Scientist: A helix-borne tryptophan marks this site on a PD-(D/E)XK nuclease superfamily protein from Kribbella. The target sequence is MNFGIAMSTLAGENPLALKLYLLTRTGNVDYDEAAAMVVAACELWPARAIAAASHAAEPDAEWTSPNHSTCDLIGLAAEGITPRVLLIDVKGC

The starting nanobody, numbered sequentially rather than by an antibody scheme, is QVQLQESGGGLEQAGDSLRLSCAASGLTSSSSSDGWFRQAPGKEREFVAYISSSGDYTYYTNSVKGRFTISRDNAKNTVYLQMNSLKPEDTAVYYCARSDRRYDYGTENYPDYWGQGTQVTVSS

Predicted complex (target, then binder):
Amino acid sequence: MNFGIAMSTLAGENPLALKLYLLTRTGNVDYDEAAAMVVAACELWPARAIAAASHAAEPDAEWTSPNHSTCDLIGLAAEGITPRVLLIDVKGC
Amino acid sequence: QVQLQESGGGLEQAGDSLRLSCAASGLTSSSSSDGWFRQAPGKEREFVAYISSSGDYTYYTNSVKGRFTISRDNAKNTVYLQMNSLKPEDTAVYYCARSDRRYDYGTENYPDYWGQGTQVTVSS
Repeated sequence: MNFGIAMSTLAGENPLALKLYLLTRTGNVDYDEAAAMVVAACELWPARAIAAASHAAEPDAEWTSPNHSTCDLIGLAAEGITPRVLLIDVKGC
Repeated sequence: QVQLQESGGGLEQAGDSLRLSCAASGLTSSSSSDGWFRQAPGKEREFVAYISSSGDYTYYTNSVKGRFTISRDNAKNTVYLQMNSLKPEDTAVYYCARSDRRYDYGTENYPDYWGQGTQVTVSS
């Protein structure tokens, strides 16, 4: 259970705490493209839009489509965090 | 069980405006969130816009920011997508979607309910 009665219900009913999502590319990731992101958002599907907006080296579909990336709930953001990308893993050396 | 029905699609010229409506019926959760997706021929269905149950959070895909506005009327159980400055690239079948926010399954937390879709065609 994502925290018993539902993590999304507790987080969604508390406007000061967003959920943390890990998005991970599932296909080939070219040099200078992002391979993964951690995003604070109220739900999974807007998290994909926030990720796509944050990095332009790869097509938006690499983040917005579940065929090209996974999006997993990994926790809750600290109180007061607004929707944003918190971490980005750009493929490099 | 929730049923969603889109309306308002049609043929428009570039630069025109169009408003889509999504009426929901059936048993609904008080914490439902809603959104719009679209699917162009030969492409995967893509996210367009999201609105939280309270209306406090809205998100848009990059290609529609500043042109499209999602809104909701909870008394009518209806969600709208105002589409301004239409472009040929906006041509697609538009689907409304609703998620009951009782819990989150991670990668499987796509919207629980979908409408049948409404065609929007924008000619240049």

How do they meet?

Colleague: The target's Trp45 lies against the binder's Phe37, Phe47, Tyr50, Ser99 and Pro111, while target Glu43 hydrogen-bonds to binder Ser33 and Tyr50. All structures and outcomes here are computed, not measured. Each round changes the parent, the best design so far.

Scientist: Is the binder improved by p.Asp34Leu/p.Pro111Lys?

Colleague: It appears not; predicted binding worsens sharply. In the parent, Asp34 grazes target Trp45 and Pro111 rests on it. The variant has no reliable placement. Lysine may suit that ring poorly, but either change could be responsible.

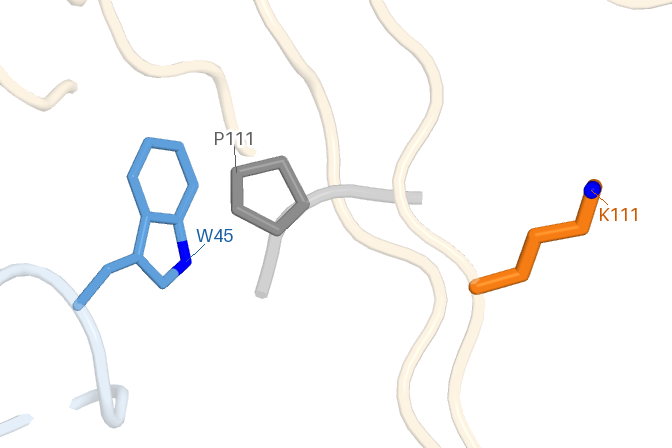
p.Pro111Lys near target Trp45, overlaid on the parent's pose, with the old side chain gray, the new orange and the target blue. The close-ups each come from a single predicted structure, whose polar contacts are dashed; the text follows the consensus of the predictions, so the two can differ.

Scientist: Does p.Ser33Met/p.Arg101Met bind more poorly than the parent?

Colleague: Yes, by prediction, and its pose is uncertain. Methionine cannot reproduce the hydroxyl bond from Ser33 to target Glu43. Arg101 has no steady contact, though losing its charge might also matter.

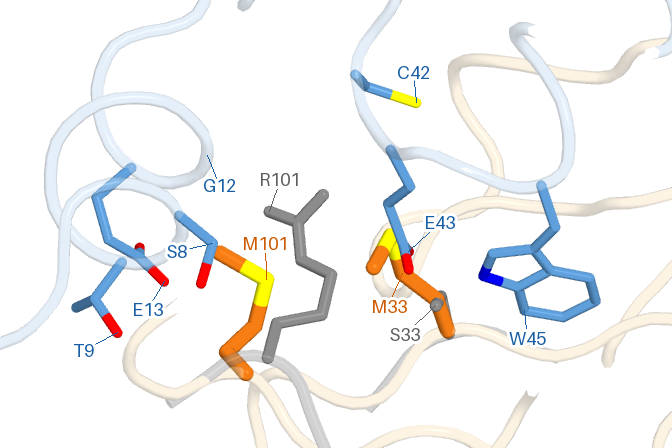
p.Ser33Met/p.Arg101Met overlaid on the parent's pose, with target residues including Cys42, Glu43 and Trp45.

Scientist: Is complex formation favoured or disfavoured by p.Tyr57Leu/p.Ser99Gly?

Colleague: Neither, in the model, so the parent stays. Tyr57 in CDR2 lies against target Leu18, Cys42 and Pro83, whereas leucine only brushes Cys42. Gly99 keeps little of serine's contact with Trp45. Those contacts seem dispensable here.

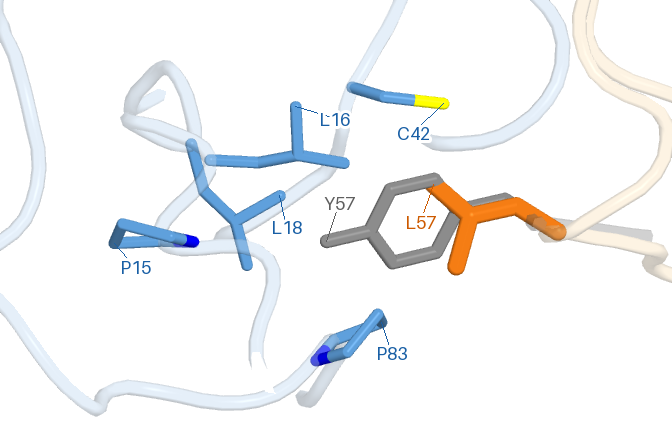
p.Tyr57Leu with target residues including Leu18, Cys42 and Pro83.

Scientist: How would you classify binding with p.Ser33Thr/p.Tyr59Phe?

Colleague: Increased, by prediction; this becomes the parent. Thr33 in CDR1 keeps the Glu43 bond and adds contact with Trp45, plausibly through its extra methyl. Phe59 retains target Ile50 but leaves Pro46 and Pro83. The pose shifts, with Ser99 replacing Tyr50 as a bonding partner of Glu43. Neither change can take sole credit.

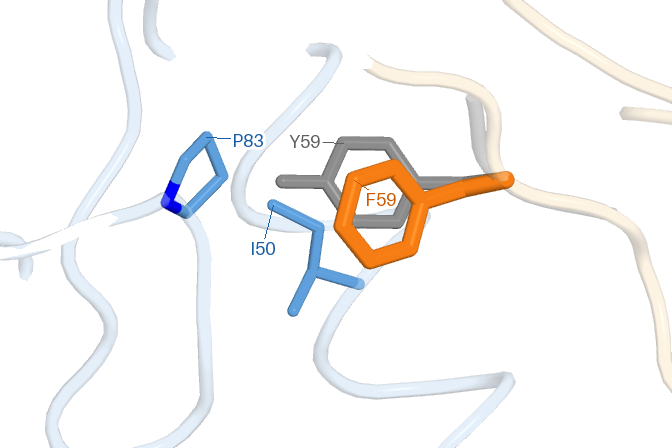
p.Tyr59Phe with target Ile50 and Pro83, the old binder overlaid on the new pose.

Scientist: What does p.Tyr57His/p.Glu108Asp do to binding?

Colleague: Nothing notable is predicted, and neither change is kept. His57 holds target Pro83 but gives up Thr82. Either acid at 108 only skims Leu44 and Trp45. The binder's Gly106 also loses its backbone bond to target Tyr21.

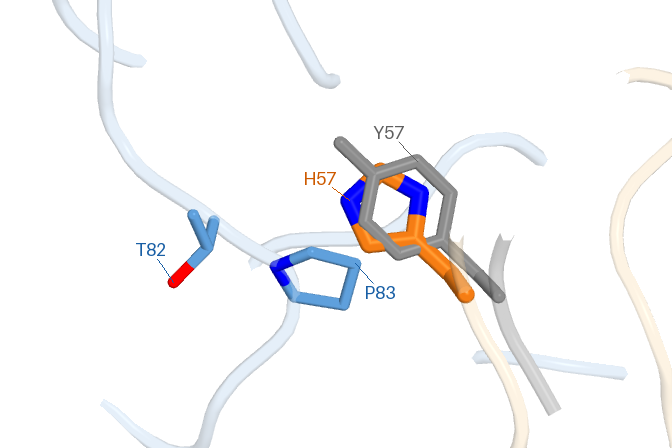
p.Tyr57His beside target Thr82 and Pro83.

Scientist: Is p.Ser52Val/p.Glu108Asp likely to gain or lose affinity?

Colleague: Likely to gain, and both changes carry forward. Ser52 has no steady contact, but valine's nonpolar branch reaches target Cys42. The binder's Arg101 gains a bond to the Cys42 backbone and a salt bridge with Glu43. Asp108 remains peripheral, which points toward valine without isolating it.

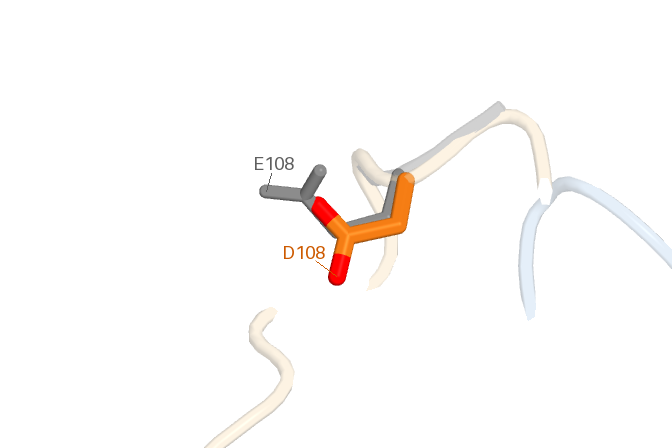
p.Glu108Asp, with no target residue close enough to draw.

Scientist: Does p.Phe59Met/p.Asn109Gly improve the binder?

Colleague: It appears not; modelled binding is far worse. Phe59 covers target Ile50 and Ala53, methionine only Ile50. Asn109 bonds to target Arg48 and leans on Pro66, and glycine has no side chain for either job. The pose shifts, and Arg101 loses both new interactions.

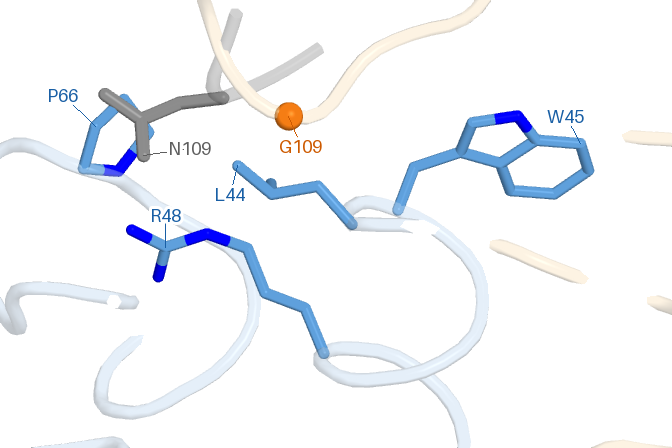
p.Asn109Gly with target Leu44, Trp45, Arg48 and Pro66.

Scientist: Am I right that p.Tyr110Phe/p.Pro111Arg binds more poorly?

Colleague: Yes, much more poorly in the prediction. The parent's Tyr110 rests on target Pro66 and its Pro111 on Trp45; the variant finds no dependable pose. Phenylalanine keeps the ring, so I suspect the long, charged arginine more.

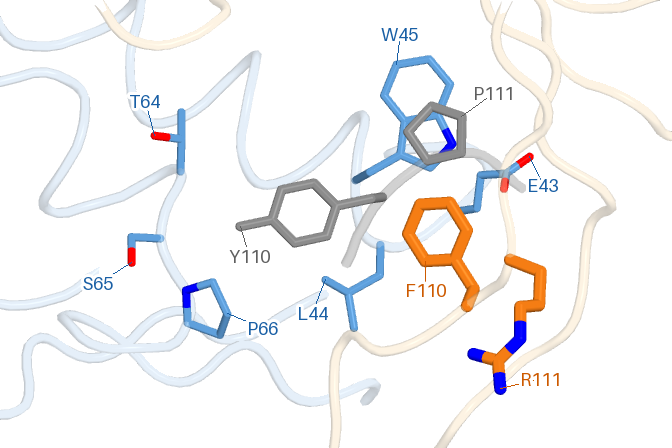
p.Tyr110Phe/p.Pro111Arg overlaid on the parent's pose, with target residues including Trp45 and Pro66.

Scientist: Is the complex favoured or disfavoured by p.Gly35Ser?

Colleague: Strongly disfavoured, as computed. Gly35 just touches target Trp45, and with serine no convincing pose emerges. Glycine probably leaves room for the tryptophan that even a small side chain would invade.

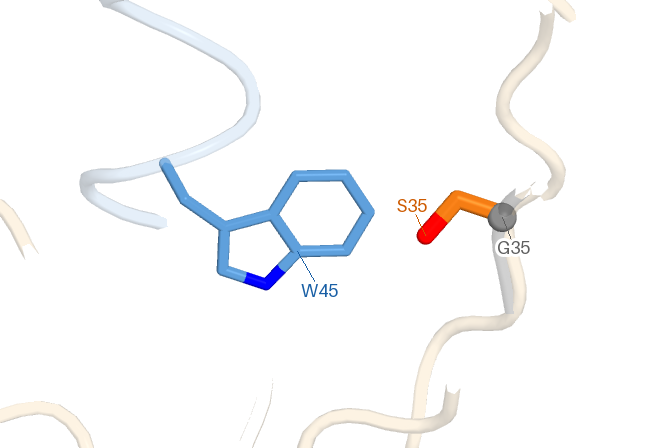
p.Gly35Ser near target Trp45, overlaid on the parent's pose.

Scientist: Is binding increased, decreased or unchanged with p.Thr107Ser/p.Asp108Phe?

Colleague: Greatly decreased, by prediction, with no trustworthy pose. Both original CDR3 residues skim target Leu44, and Asp108 also Trp45. Such light contacts don't explain the loss, though phenylalanine might disturb the loop.

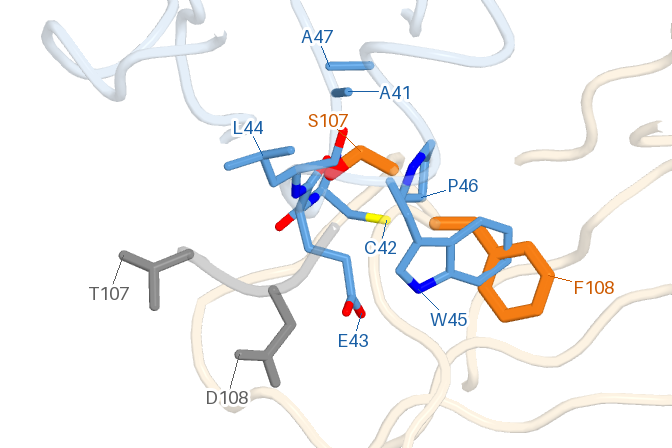
p.Thr107Ser/p.Asp108Phe overlaid on the parent's pose, with target residues including Leu44 and Trp45.

Scientist: What is the effect of p.Thr33Ser/p.Asn109Tyr?

Colleague: It is predicted to weaken binding greatly, leaving the pose unresolved. Serine lacks the methyl that Thr33 may present to Trp45, but it works in the starting design. I suspect tyrosine more, as it may not fit where Asn109 meets target Arg48 and Pro66.

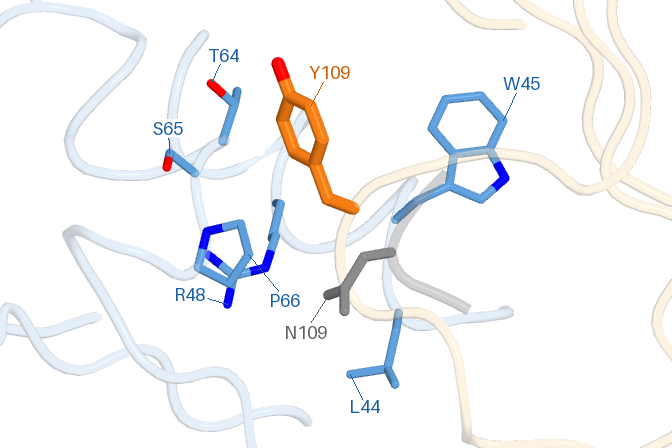
p.Asn109Tyr with target residues including Trp45, Arg48 and Pro66.

Scientist: Should p.Asp108Thr/p.Tyr110Lys gain or lose affinity?

Colleague: It is expected to lose a great deal. Thr108 is as peripheral as aspartate, but Lys110 abandons tyrosine's contact with target Pro66 and merely brushes Trp45. The salt bridge from Arg101 to Glu43 also goes. Proline may need a flat ring against it.

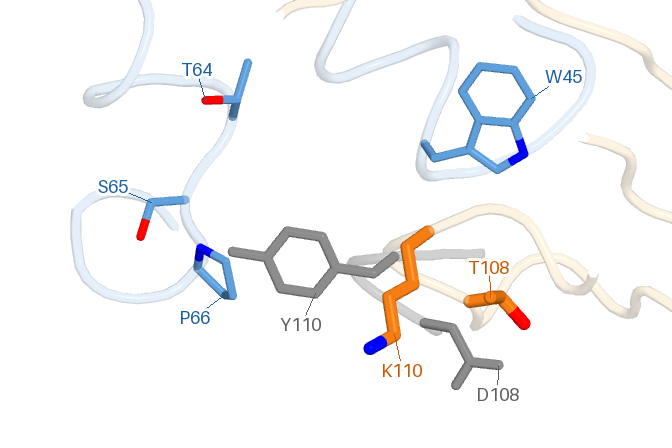
p.Asp108Thr/p.Tyr110Lys with target Trp45, Thr64, Ser65 and Pro66.

Scientist: Is the binder improved by p.Tyr57His alone?

Colleague: It appears so in the model, making this the parent. Tyrosine touches target Leu18, Thr82 and Pro83, histidine only Pro83. Val52 and Arg101 also lose their Cys42 contacts, so the contacts don't explain the gain. Given the neutral earlier round with His57, its benefit may depend on context.

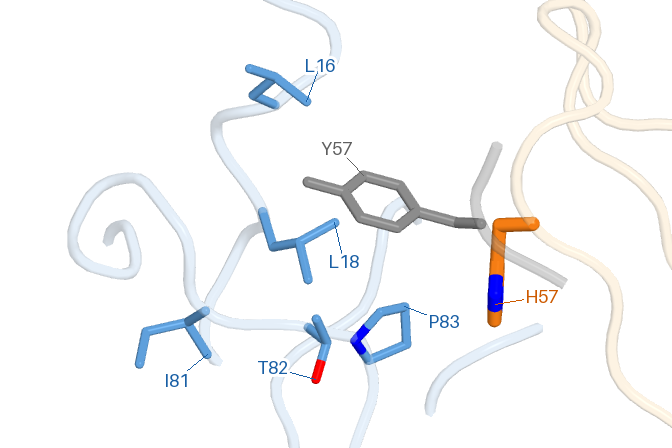
p.Tyr57His with target residues including Leu18, Thr82 and Pro83.

Scientist: Does p.Gly106Met bind more poorly than this parent?

Colleague: Yes, the prediction is worse. Gly106 bonds through its backbone to target Tyr21, while methionine makes no lasting contact, although binder Asp104 now reaches target Lys19. Glycine may permit the backbone shape that bond needs.

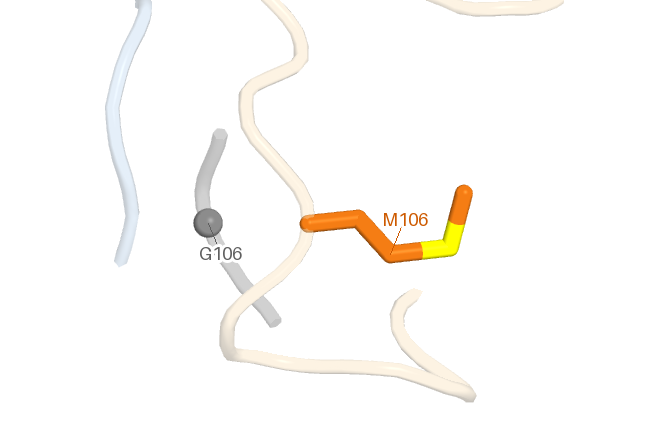
p.Gly106Met, the old binder overlaid on the new pose, with no target residue close enough to draw.

Scientist: Does p.Gly106Phe/p.Asp108Met favour or disfavour the complex?

Colleague: It heavily disfavours the modelled complex, which has no reliable pose. Replacing Gly106 again puts the Tyr21 bond at risk, and added bulk at 108, beside target Leu44 and Trp45, may compound that.

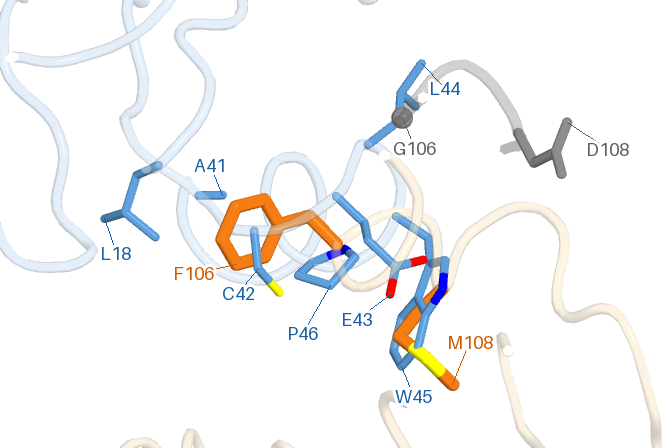
p.Gly106Phe/p.Asp108Met overlaid on the parent's pose, with target residues including Leu18, Leu44 and Trp45.

Scientist: How would you classify binding with p.Pro111Tyr?

Colleague: Sharply decreased, by prediction. Proline sits against target Trp45, and with tyrosine the binder cannot be placed confidently. This lone change suggests that proline's compact ring or backbone constraint matters, beyond simply being uncharged.

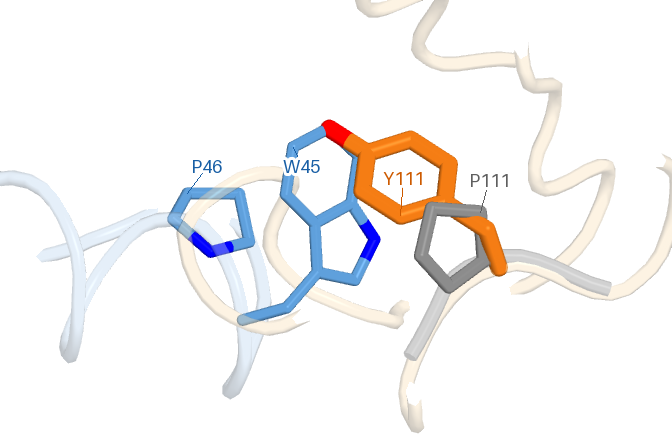
p.Pro111Tyr near target Trp45 and Pro46, overlaid on the parent's pose.

Scientist: What does p.Gly35Thr/p.Pro111Ala do to binding?

Colleague: Predicted binding weakens greatly, with no dependable pose. Both positions border target Trp45. Threonine may crowd it, while alanine lacks proline's ring, and their effects cannot be separated.

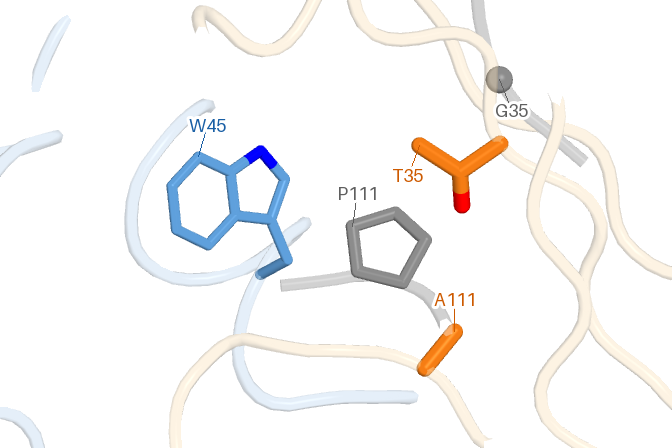
p.Gly35Thr/p.Pro111Ala beside target Trp45.

Scientist: Which design comes out best overall?

Colleague: The one carrying p.Ser33Thr/p.Ser52Val/p.Tyr57His/p.Tyr59Phe/p.Glu108Asp. It is predicted to bind far better than the start, with a confidently modelled interface. Its sequence is QVQLQESGGGLEQAGDSLRLSCAASGLTSSSSTDGWFRQAPGKEREFVAYIVSSGDHTFYTNSVKGRFTISRDNAKNTVYLQMNSLKPEDTAVYYCARSDRRYDYGTDNYPDYWGQGTQVTVSS

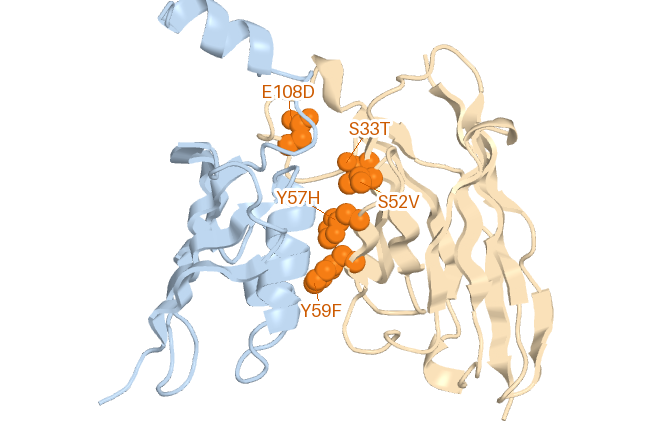
The final complex, target pale blue and binder pale orange, with side chains that differ from the start as orange spheres.

Scientist: So what does this target want from a binder?

Colleague: The predictions favour a snug enclosure for target Trp45, built from the binder's Phe37, Phe47, Tyr50, Thr33 and Pro111, with Gly35 leaving room. Small hydroxyl side chains at 33 and 99 bond to target Glu43, although Ser99 seems dispensable in the starting design.

Around that core, they favour Phe59 over target Ile50 and Ala53, and His57 against Pro83. In CDR3, they favour Gly106 bonding to Tyr21, Asn109 to Arg48, and Tyr110 resting on Pro66. Val52 and Asp108 help as a pair, though the final contacts don't show why.

They argue against any side chain tried at 35 or 106 and against replacing Pro111. Bulk at 108 and substitutions at 109 or 110 also fare badly, though only paired changes support that.